The target is the head decoration protein from Fusobacteriaceae.

Target sequence: MASFERKSYTQERGIKRIQGDMKVVLGKEEVTLETYTALAQSKTDGKFYKYVPGDADKGIIIGLYTGDKIVLTAAGKDVLGTITTQAIVGKEDIKGIDFGTDFTAITQLKQSGIIIVDTIDGTEEA

Starting minibinder sequence: SAELVREMIAALETAAESARERGLLANANMFEVIAILLEEEDYDEAKRHGQKVQFNPADFPDTPEMRRLRALHEALFQ

A model of the two together, with the target as the first chain:
């Protein structure tokens, strides 16, 4: 079948490739994690938390949360989530980063294996 | 057996605490993932993760806690 022309244009919105994911323990905190929220691994307990720019404990991005939106609380049971550390993704699809003020985030993502690309002619769906 | 599963969960939580105290954060996360899968009765997934554990001497010193963990691992995940 001759499909071709705009090869990547039938892909899901914004995210071009995720190269697998892994299970991790999400730390207890009062936060909502949306899909593709940047996560850091705490240097204190090894659990994964929402990335906090400049923070000594949670200031280094390890990957992007790949599960469904989840509301975390500071109480209750530990919960599992999944992350990816290898992806090609549009900047607008990543949550939890203000790229206008956090100038280290793109480099940190690249060092984790996550390549930021311009939104592909976002016209593929609209 | 249910008793072995409960003992394994306790052993994994103890091992995770020990790993955190030793700065072995990746091990601590791995132990807790397996413990949570067992608590959720997802035994196939727990076994799959448990079978990936490598008992290297540097990370698994010869202590009563680690010997118990290894024994339970062999009994449940072989």
């Amino acid at each position: 079948m001759a499909s071709f022309e705009r090869k990547s244009y039938t892909q899901e919105r914004g995210i071009k490739r995720i190269q697998g994911d892994m299970k991790v323990v999400l730390g207890k905190e009062e936060v909502t994690l949306e899909t593709y929220t940047a996560l850091a691994q705490s240097k204190t307990d090894g659990k994964f938390y929402k990335y906090v720019p400049g923070d000594a404990d949670k200031g280094i991005i390890i990957g992007l949360y790949t599960g469904d939106k989840i509301v975390l609380t500071a109480a209750g049971k530990d919960v599992l989530g999944t992350i990816t550390t290898q992806a090609i993704v549009g900047k607008e699809d990543i949550k939890g980063i203000d790229f206008g003020t956090d100038f280290t985030a793109i480099t940190q993502l690249k060092q984790s294996g996550i390549i930021i690309v311009d939104t592909i002619d976002g016209t593929e769906e609209a | 057996s249910a008793e072995l599963v409960r003992e394994m969960i306790a052993a994994l939580e103890t091992a995770a605490e020990s790993a955190r105290e030793r700065g072995l954060l990746a091990n601590a996360n791995m132990f807790e993932v397996i413990a949570i899968l067992l608590e959720e009765e997802d035994y196939d997934e727990a076994k799959r993760h448990g079978q990936k554990v490598q008992f290297n001497p540097a990370d698994f010193p010869d202590t009563p806690e680690m010997r118990r963990l290894r024994a339970l691992h062999e009994a449940l995940f072989q």

All structures and effects on binding here are computed predictions, not measurements.

The first mutant, L25M+E32N, is predicted to strengthen binding. On the binder's helix 2, L25 rests against target K43 and G46, whereas M25 lies against target Q41 and hydrogen-bonds to it through its own backbone. E32 puts a negative charge near target D78, and the neutral N32, which only grazes target V25 and D45, probably relieves that repulsion. Binder R20 and N29 also gain hydrogen bonds to the backbone of target T44 and K23, respectively. Either change could be responsible, and both are carried into the current lead.

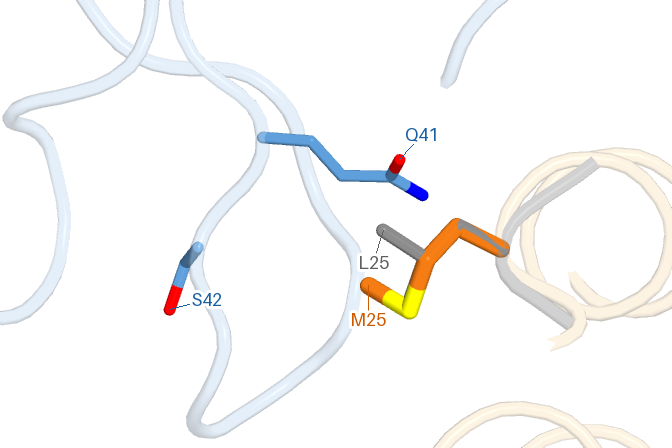
L25M near target Q41 and S42, with the old binder laid onto the new pose (old side chain gray, new one orange, target residues blue). The close-ups each come from a single predicted structure, whose polar contacts are dashed; the text follows the consensus of the predictions, so the two can differ.

M25F+E45Q is predicted to weaken binding sharply. F25 keeps methionine's contact and backbone hydrogen bond with target Q41, and on helix 3, Q45 brushes target K23 as lightly as E45 does. The contacts do not explain the loss, and the current lead stands.

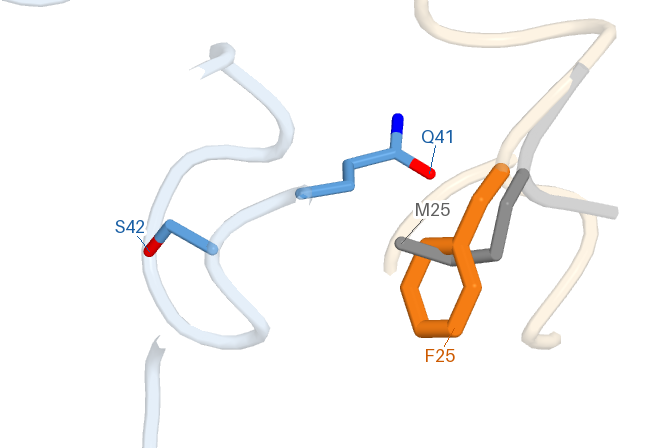
M25F beside target Q41 and S42.

With R20Q+L37M, binding is predicted to weaken. On helix 1, Q20 preserves arginine's hydrogen bond to the backbone of target T44 and its contact with target D45, but no longer nestles against T44. On helix 2, M37 reaches target K23 as well as L80, which leucine already touches. The shorter side chain at position 20 may cover less surface, or the flexible methionine may cost more to hold still. Neither change is kept.

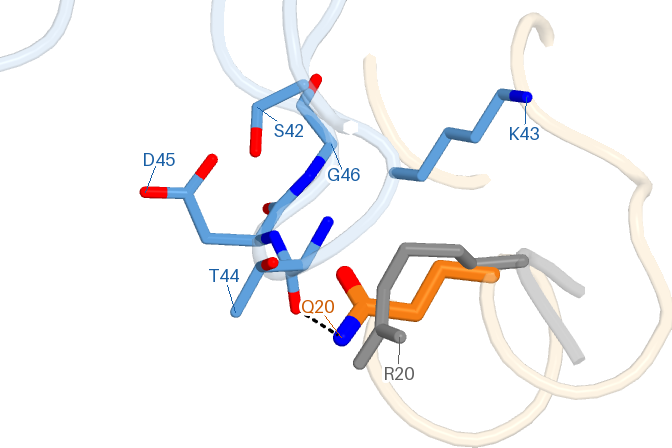
R20Q beside the target stretch from S42 to G46.

V33A+I36L is predicted to weaken binding greatly. In the current lead, these helix 2 residues meet a largely nonpolar patch on the target's strands: V33 touches target K23, V24 and L80, and I36 touches target V25 and L80. The mutant cannot be placed reliably on the target, so its contacts are unknown. Alanine removes bulk and leucine moves a branch point, and either could spoil a close fit.

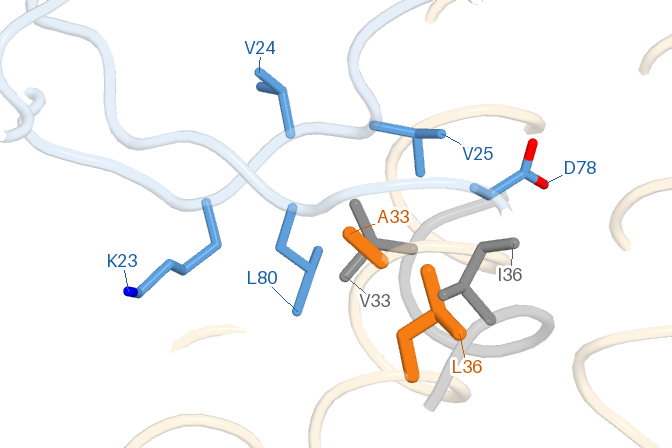
V33A+I36L with target K23, V24, V25, D78 and L80.

For N29I+H49D, the prediction is much weaker binding. N29, on helix 2, hydrogen-bonds to the backbone of target K23 and V25 while lying against target V24 and F48. H49, on helix 3, leans on target K23. No dependable complex emerges for the mutant. An isoleucine side chain cannot form hydrogen bonds, so it may leave the target's backbone without a partner, though H49D could also contribute.

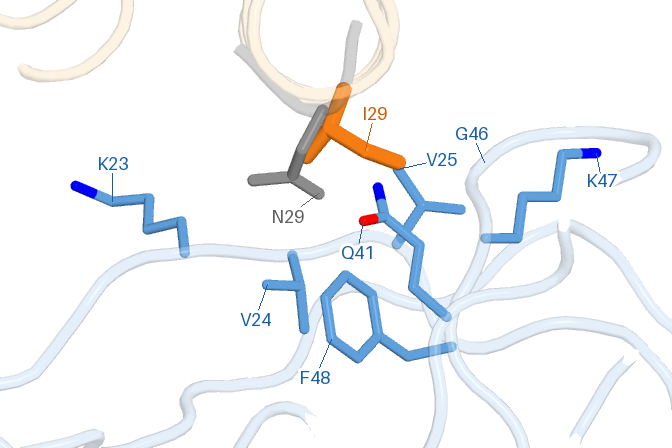
N29I among target K23, V24, V25, Q41 and F48.

M25I+H49N is predicted to weaken binding severely. It replaces the residues that meet target Q41 and K23, and the mutant's placement is uncertain. Isoleucine branches next to the backbone and may not fit where the slender methionine does, while asparagine offers the target's lysine less surface than a histidine ring.

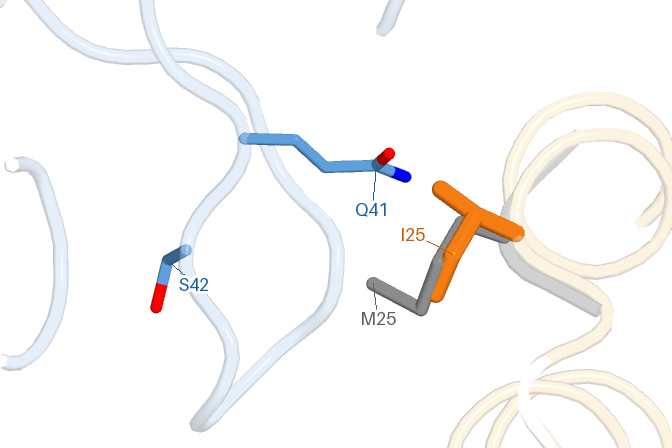
M25I near target Q41 and S42, with the mutant laid onto the earlier design's pose.

R6A+M25S brings a large predicted loss of binding. R6, on helix 1, has no lasting contact with the target, so suspicion falls on serine, which may be too short to cover target Q41 as M25 does. However, the mutant has no reliable bound structure to confirm this, and R6A could affect the binder's own fold.

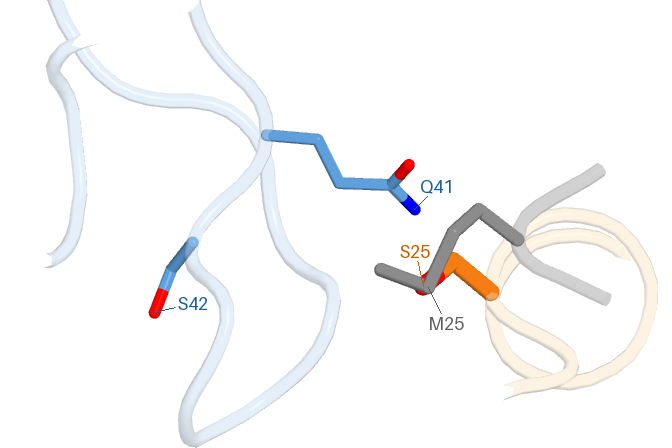
M25S beside target Q41 and S42.

V33L+H49Q is predicted to leave binding far weaker. Both original residues touch target K23, and V33 also meets target V24 and L80; where their replacements sit is unresolved. Mutants with a smaller and a larger residue at position 33 have now fared badly, which suggests a valine-sized space, although each carries a second change.

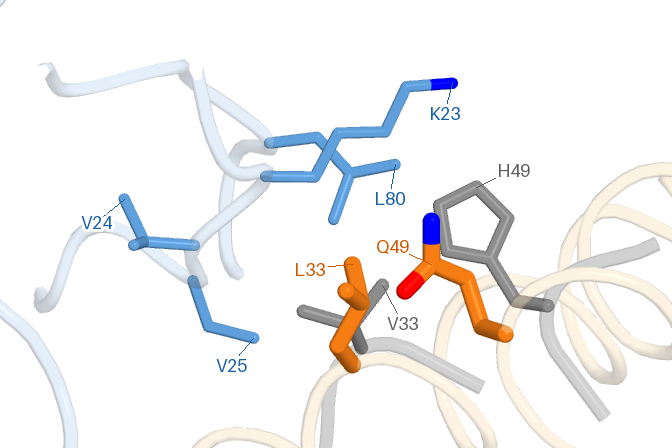
V33L+H49Q with target K23, V24, V25 and L80.

With M25T+N29V, predicted binding falls steeply. Valine cannot reproduce the side-chain hydrogen bonds from N29 to the backbone of target K23 and V25, and threonine lacks the reach of M25 along target Q41. Both new residues also branch at the beta carbon, which helices tend to disfavor. These remain inferences, because the mutant finds no convincing position on the target.

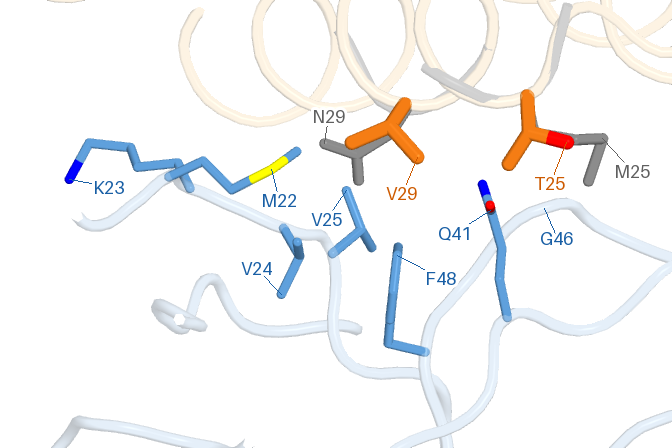
M25T+N29V near target K23, V24, V25, Q41 and F48, with the mutant laid onto the earlier design's pose.

R20F+E45R is predicted to weaken binding by a wide margin. Phenylalanine puts a rigid ring where R20 hydrogen-bonds to the backbone of target T44 and lies along target T44 and D45. R45 brings a positive charge to a position that skims target K23, itself positive. Crowding at the loop and repulsion from the lysine are both plausible, but the modelled complex is too uncertain to decide.

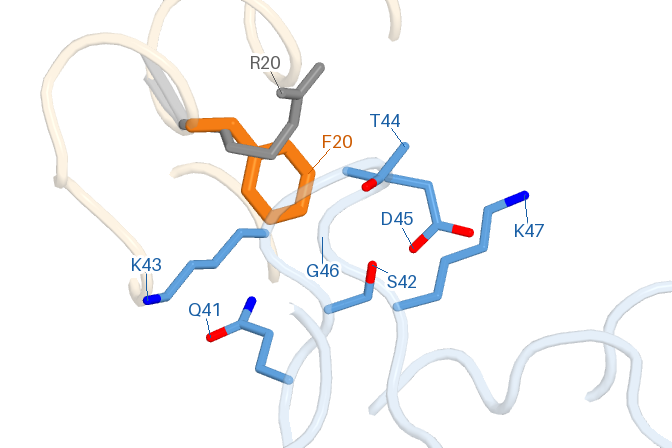
R20F beside target Q41 to K47, with the mutant laid onto the earlier design's pose.

R20L+N27D is predicted to strengthen binding. L20 gives up arginine's hydrogen bond to target T44 and settles against target D45 and G46, so that bond appears dispensable. Glycine leaves the loop's backbone exposed, and a compact nonpolar side chain may cover it well. Position 27, on helix 2, makes no consistent target contact before or after, though an indirect benefit is possible. Both changes join the current lead.

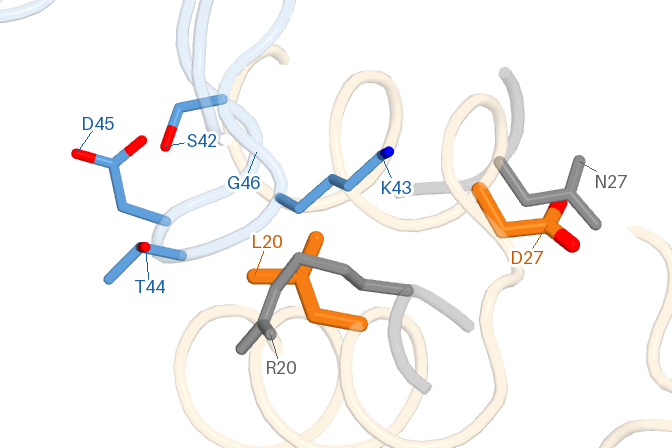
R20L+N27D with the target stretch from S42 to G46.

Under L20E+I36V, binding is predicted to weaken drastically. E20 hydrogen-bonds to the backbone of target D45, but loses leucine's contact with target G46 and sets one acidic residue against another. V36 touches target V25 and L80 just as I36 does. Elsewhere, binder N32 gains contact with target V25 and K47, while binder N29 loses its hydrogen bond to target V25. Repulsion at the loop is a likely cause, and the current lead is unchanged.

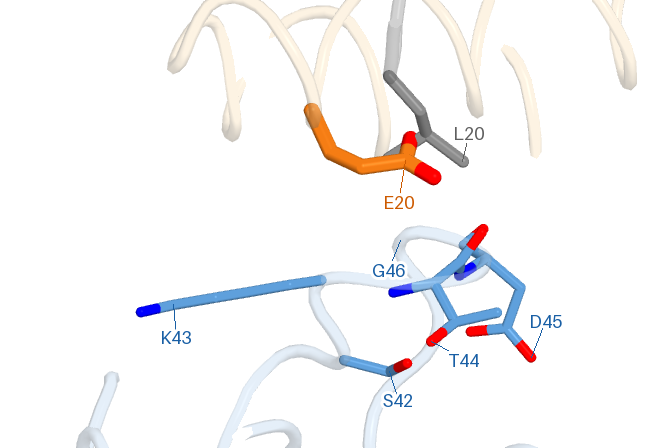
L20E beside target S42, K43, T44, D45 and G46.

N29I+L37K is expected to bind far more weakly than the current lead. Isoleucine again removes the amide that bonds to the backbone of target K23 and V25, and lysine puts a charge where L37 meets the nonpolar target L80. With no trustworthy arrangement for the mutant, either or both could be to blame.

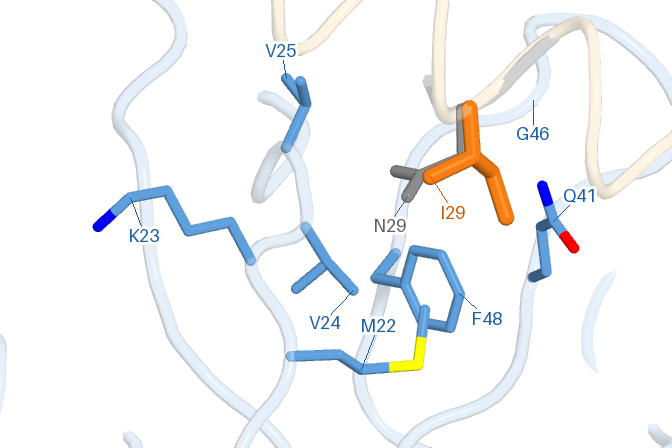
N29I near target M22 to V25, Q41, G46 and F48, with the mutant laid onto the earlier design's pose.

For I36V+E45M, the prediction is stronger binding. The smaller V36 retains the contacts with target V25 and L80, M45 takes over from glutamate against target K23, and binder N32 now rests on target V25. Methionine may suit the hydrocarbon stem of the lysine, so an opposite charge does not seem necessary there. Because I36V also appears in L20E+I36V, that earlier loss more likely comes from L20E, although valine's own effect is never isolated. This mutant becomes the current lead.

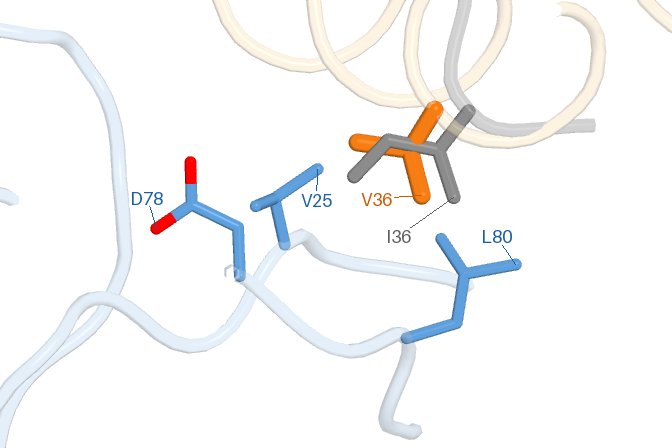
I36V with target V25, D78 and L80.

N29D+V33T is predicted to weaken binding greatly. In the current lead, N29 hydrogen-bonds to the backbone of target K23 beside target V24 and F48, and V33 sits among target K23, V24, V25 and L80. Both changes roughly preserve shape, yet the mutant has no well-defined binding mode. That points to chemistry: a charge or a hydroxyl is costly to bury in mostly nonpolar surroundings.

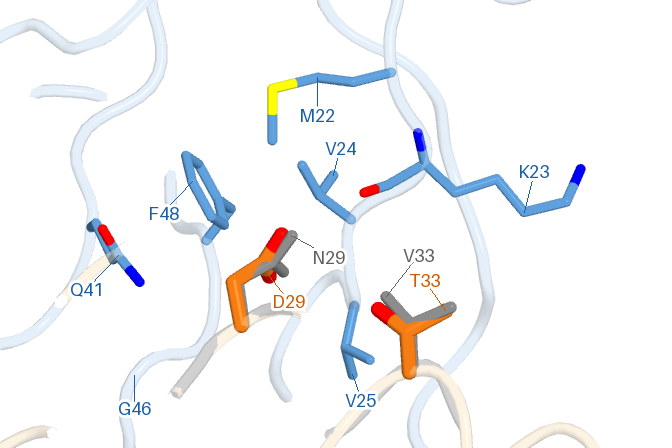
N29D+V33T near target M22 to V25, Q41, G46 and F48, with the mutant laid onto the earlier design's pose.

With M25Q+N32H, predicted binding weakens. Q25 keeps the contact and backbone hydrogen bond with target Q41, but loses the contact that M25 now makes with target K43. H32, like N32 in the current lead, touches target V25 and bonds to the backbone of target D45, and it also reaches target K47. Glutamine's polar tip may substitute poorly for methionine's, or the histidine ring may fit less comfortably. Neither change is carried forward.

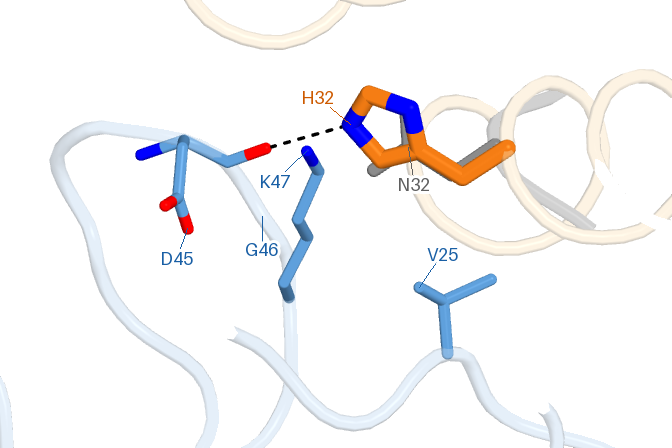
N32H among target V25, D45, G46 and K47.

M25L+N29D is predicted to weaken binding sharply. L25 retains the backbone hydrogen bond to target Q41 but no longer lies against target Q41 or K43. D29 stays beside target V24 and F48, yet loses the hydrogen bond to the backbone of target K23. Aspartate lacks asparagine's donor group, which plausibly explains the missing bond, though the lost contacts at position 25 may matter too.

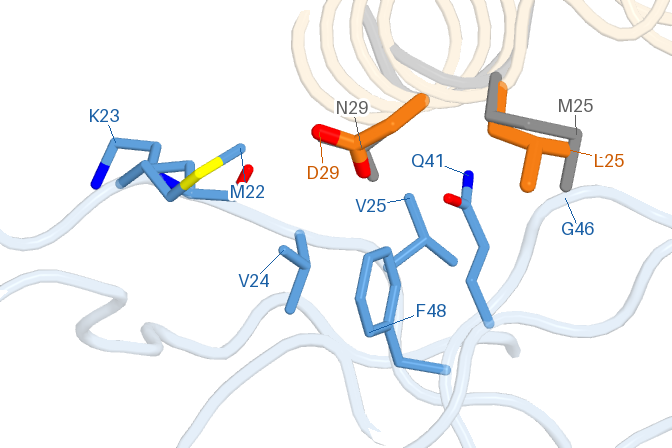
M25L+N29D with target M22 to V25, Q41, G46 and F48.

The best design overall is the current lead, R20L+L25M+N27D+E32N+I36V+E45M, which has a confidently modelled interface and is predicted to bind far more strongly than the starting design.

Final sequence: SAELVREMIAALETAAESALERGLMADANMFNVIAVLLEEEDYDMAKRHGQKVQFNPADFPDTPEMRRLRALHEALFQ

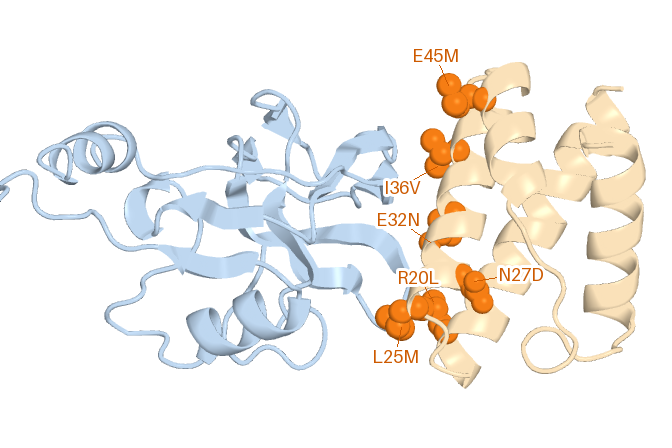
The whole final complex, with the target pale blue, the binder pale orange and side chains that differ from the start as orange spheres.

Since every mutant pairs two changes, the preferences at single positions are inferences. The predictions favor a binder whose helix 2 lays a closely fitted nonpolar face on the target's strands, with V33, V36 and L37 gathered around target L80 and the two valines also covering target V25. Isoleucine is accommodated at position 36 as well. Next to that face they favor neutral amides: N29 to hydrogen-bond to the backbone of target K23, and N32 to reach the backbone of target D45 without bringing a negative charge near target D78. Around the edges they favor a flexible, unbranched M25 against target Q41 and K43, a compact L20 over target D45 and G46, and M45 and H49 along target K23.

The predictions disfavor acidic residues at binder positions 20 and 32, an aromatic ring at 20 or 25, and short, branched or polar substitutes for M25. They also argue against a positive charge at 37 or 45, a different size or polarity at 33, and replacing H49. Every mutant that gives up the amide of N29 is predicted to bind far more weakly.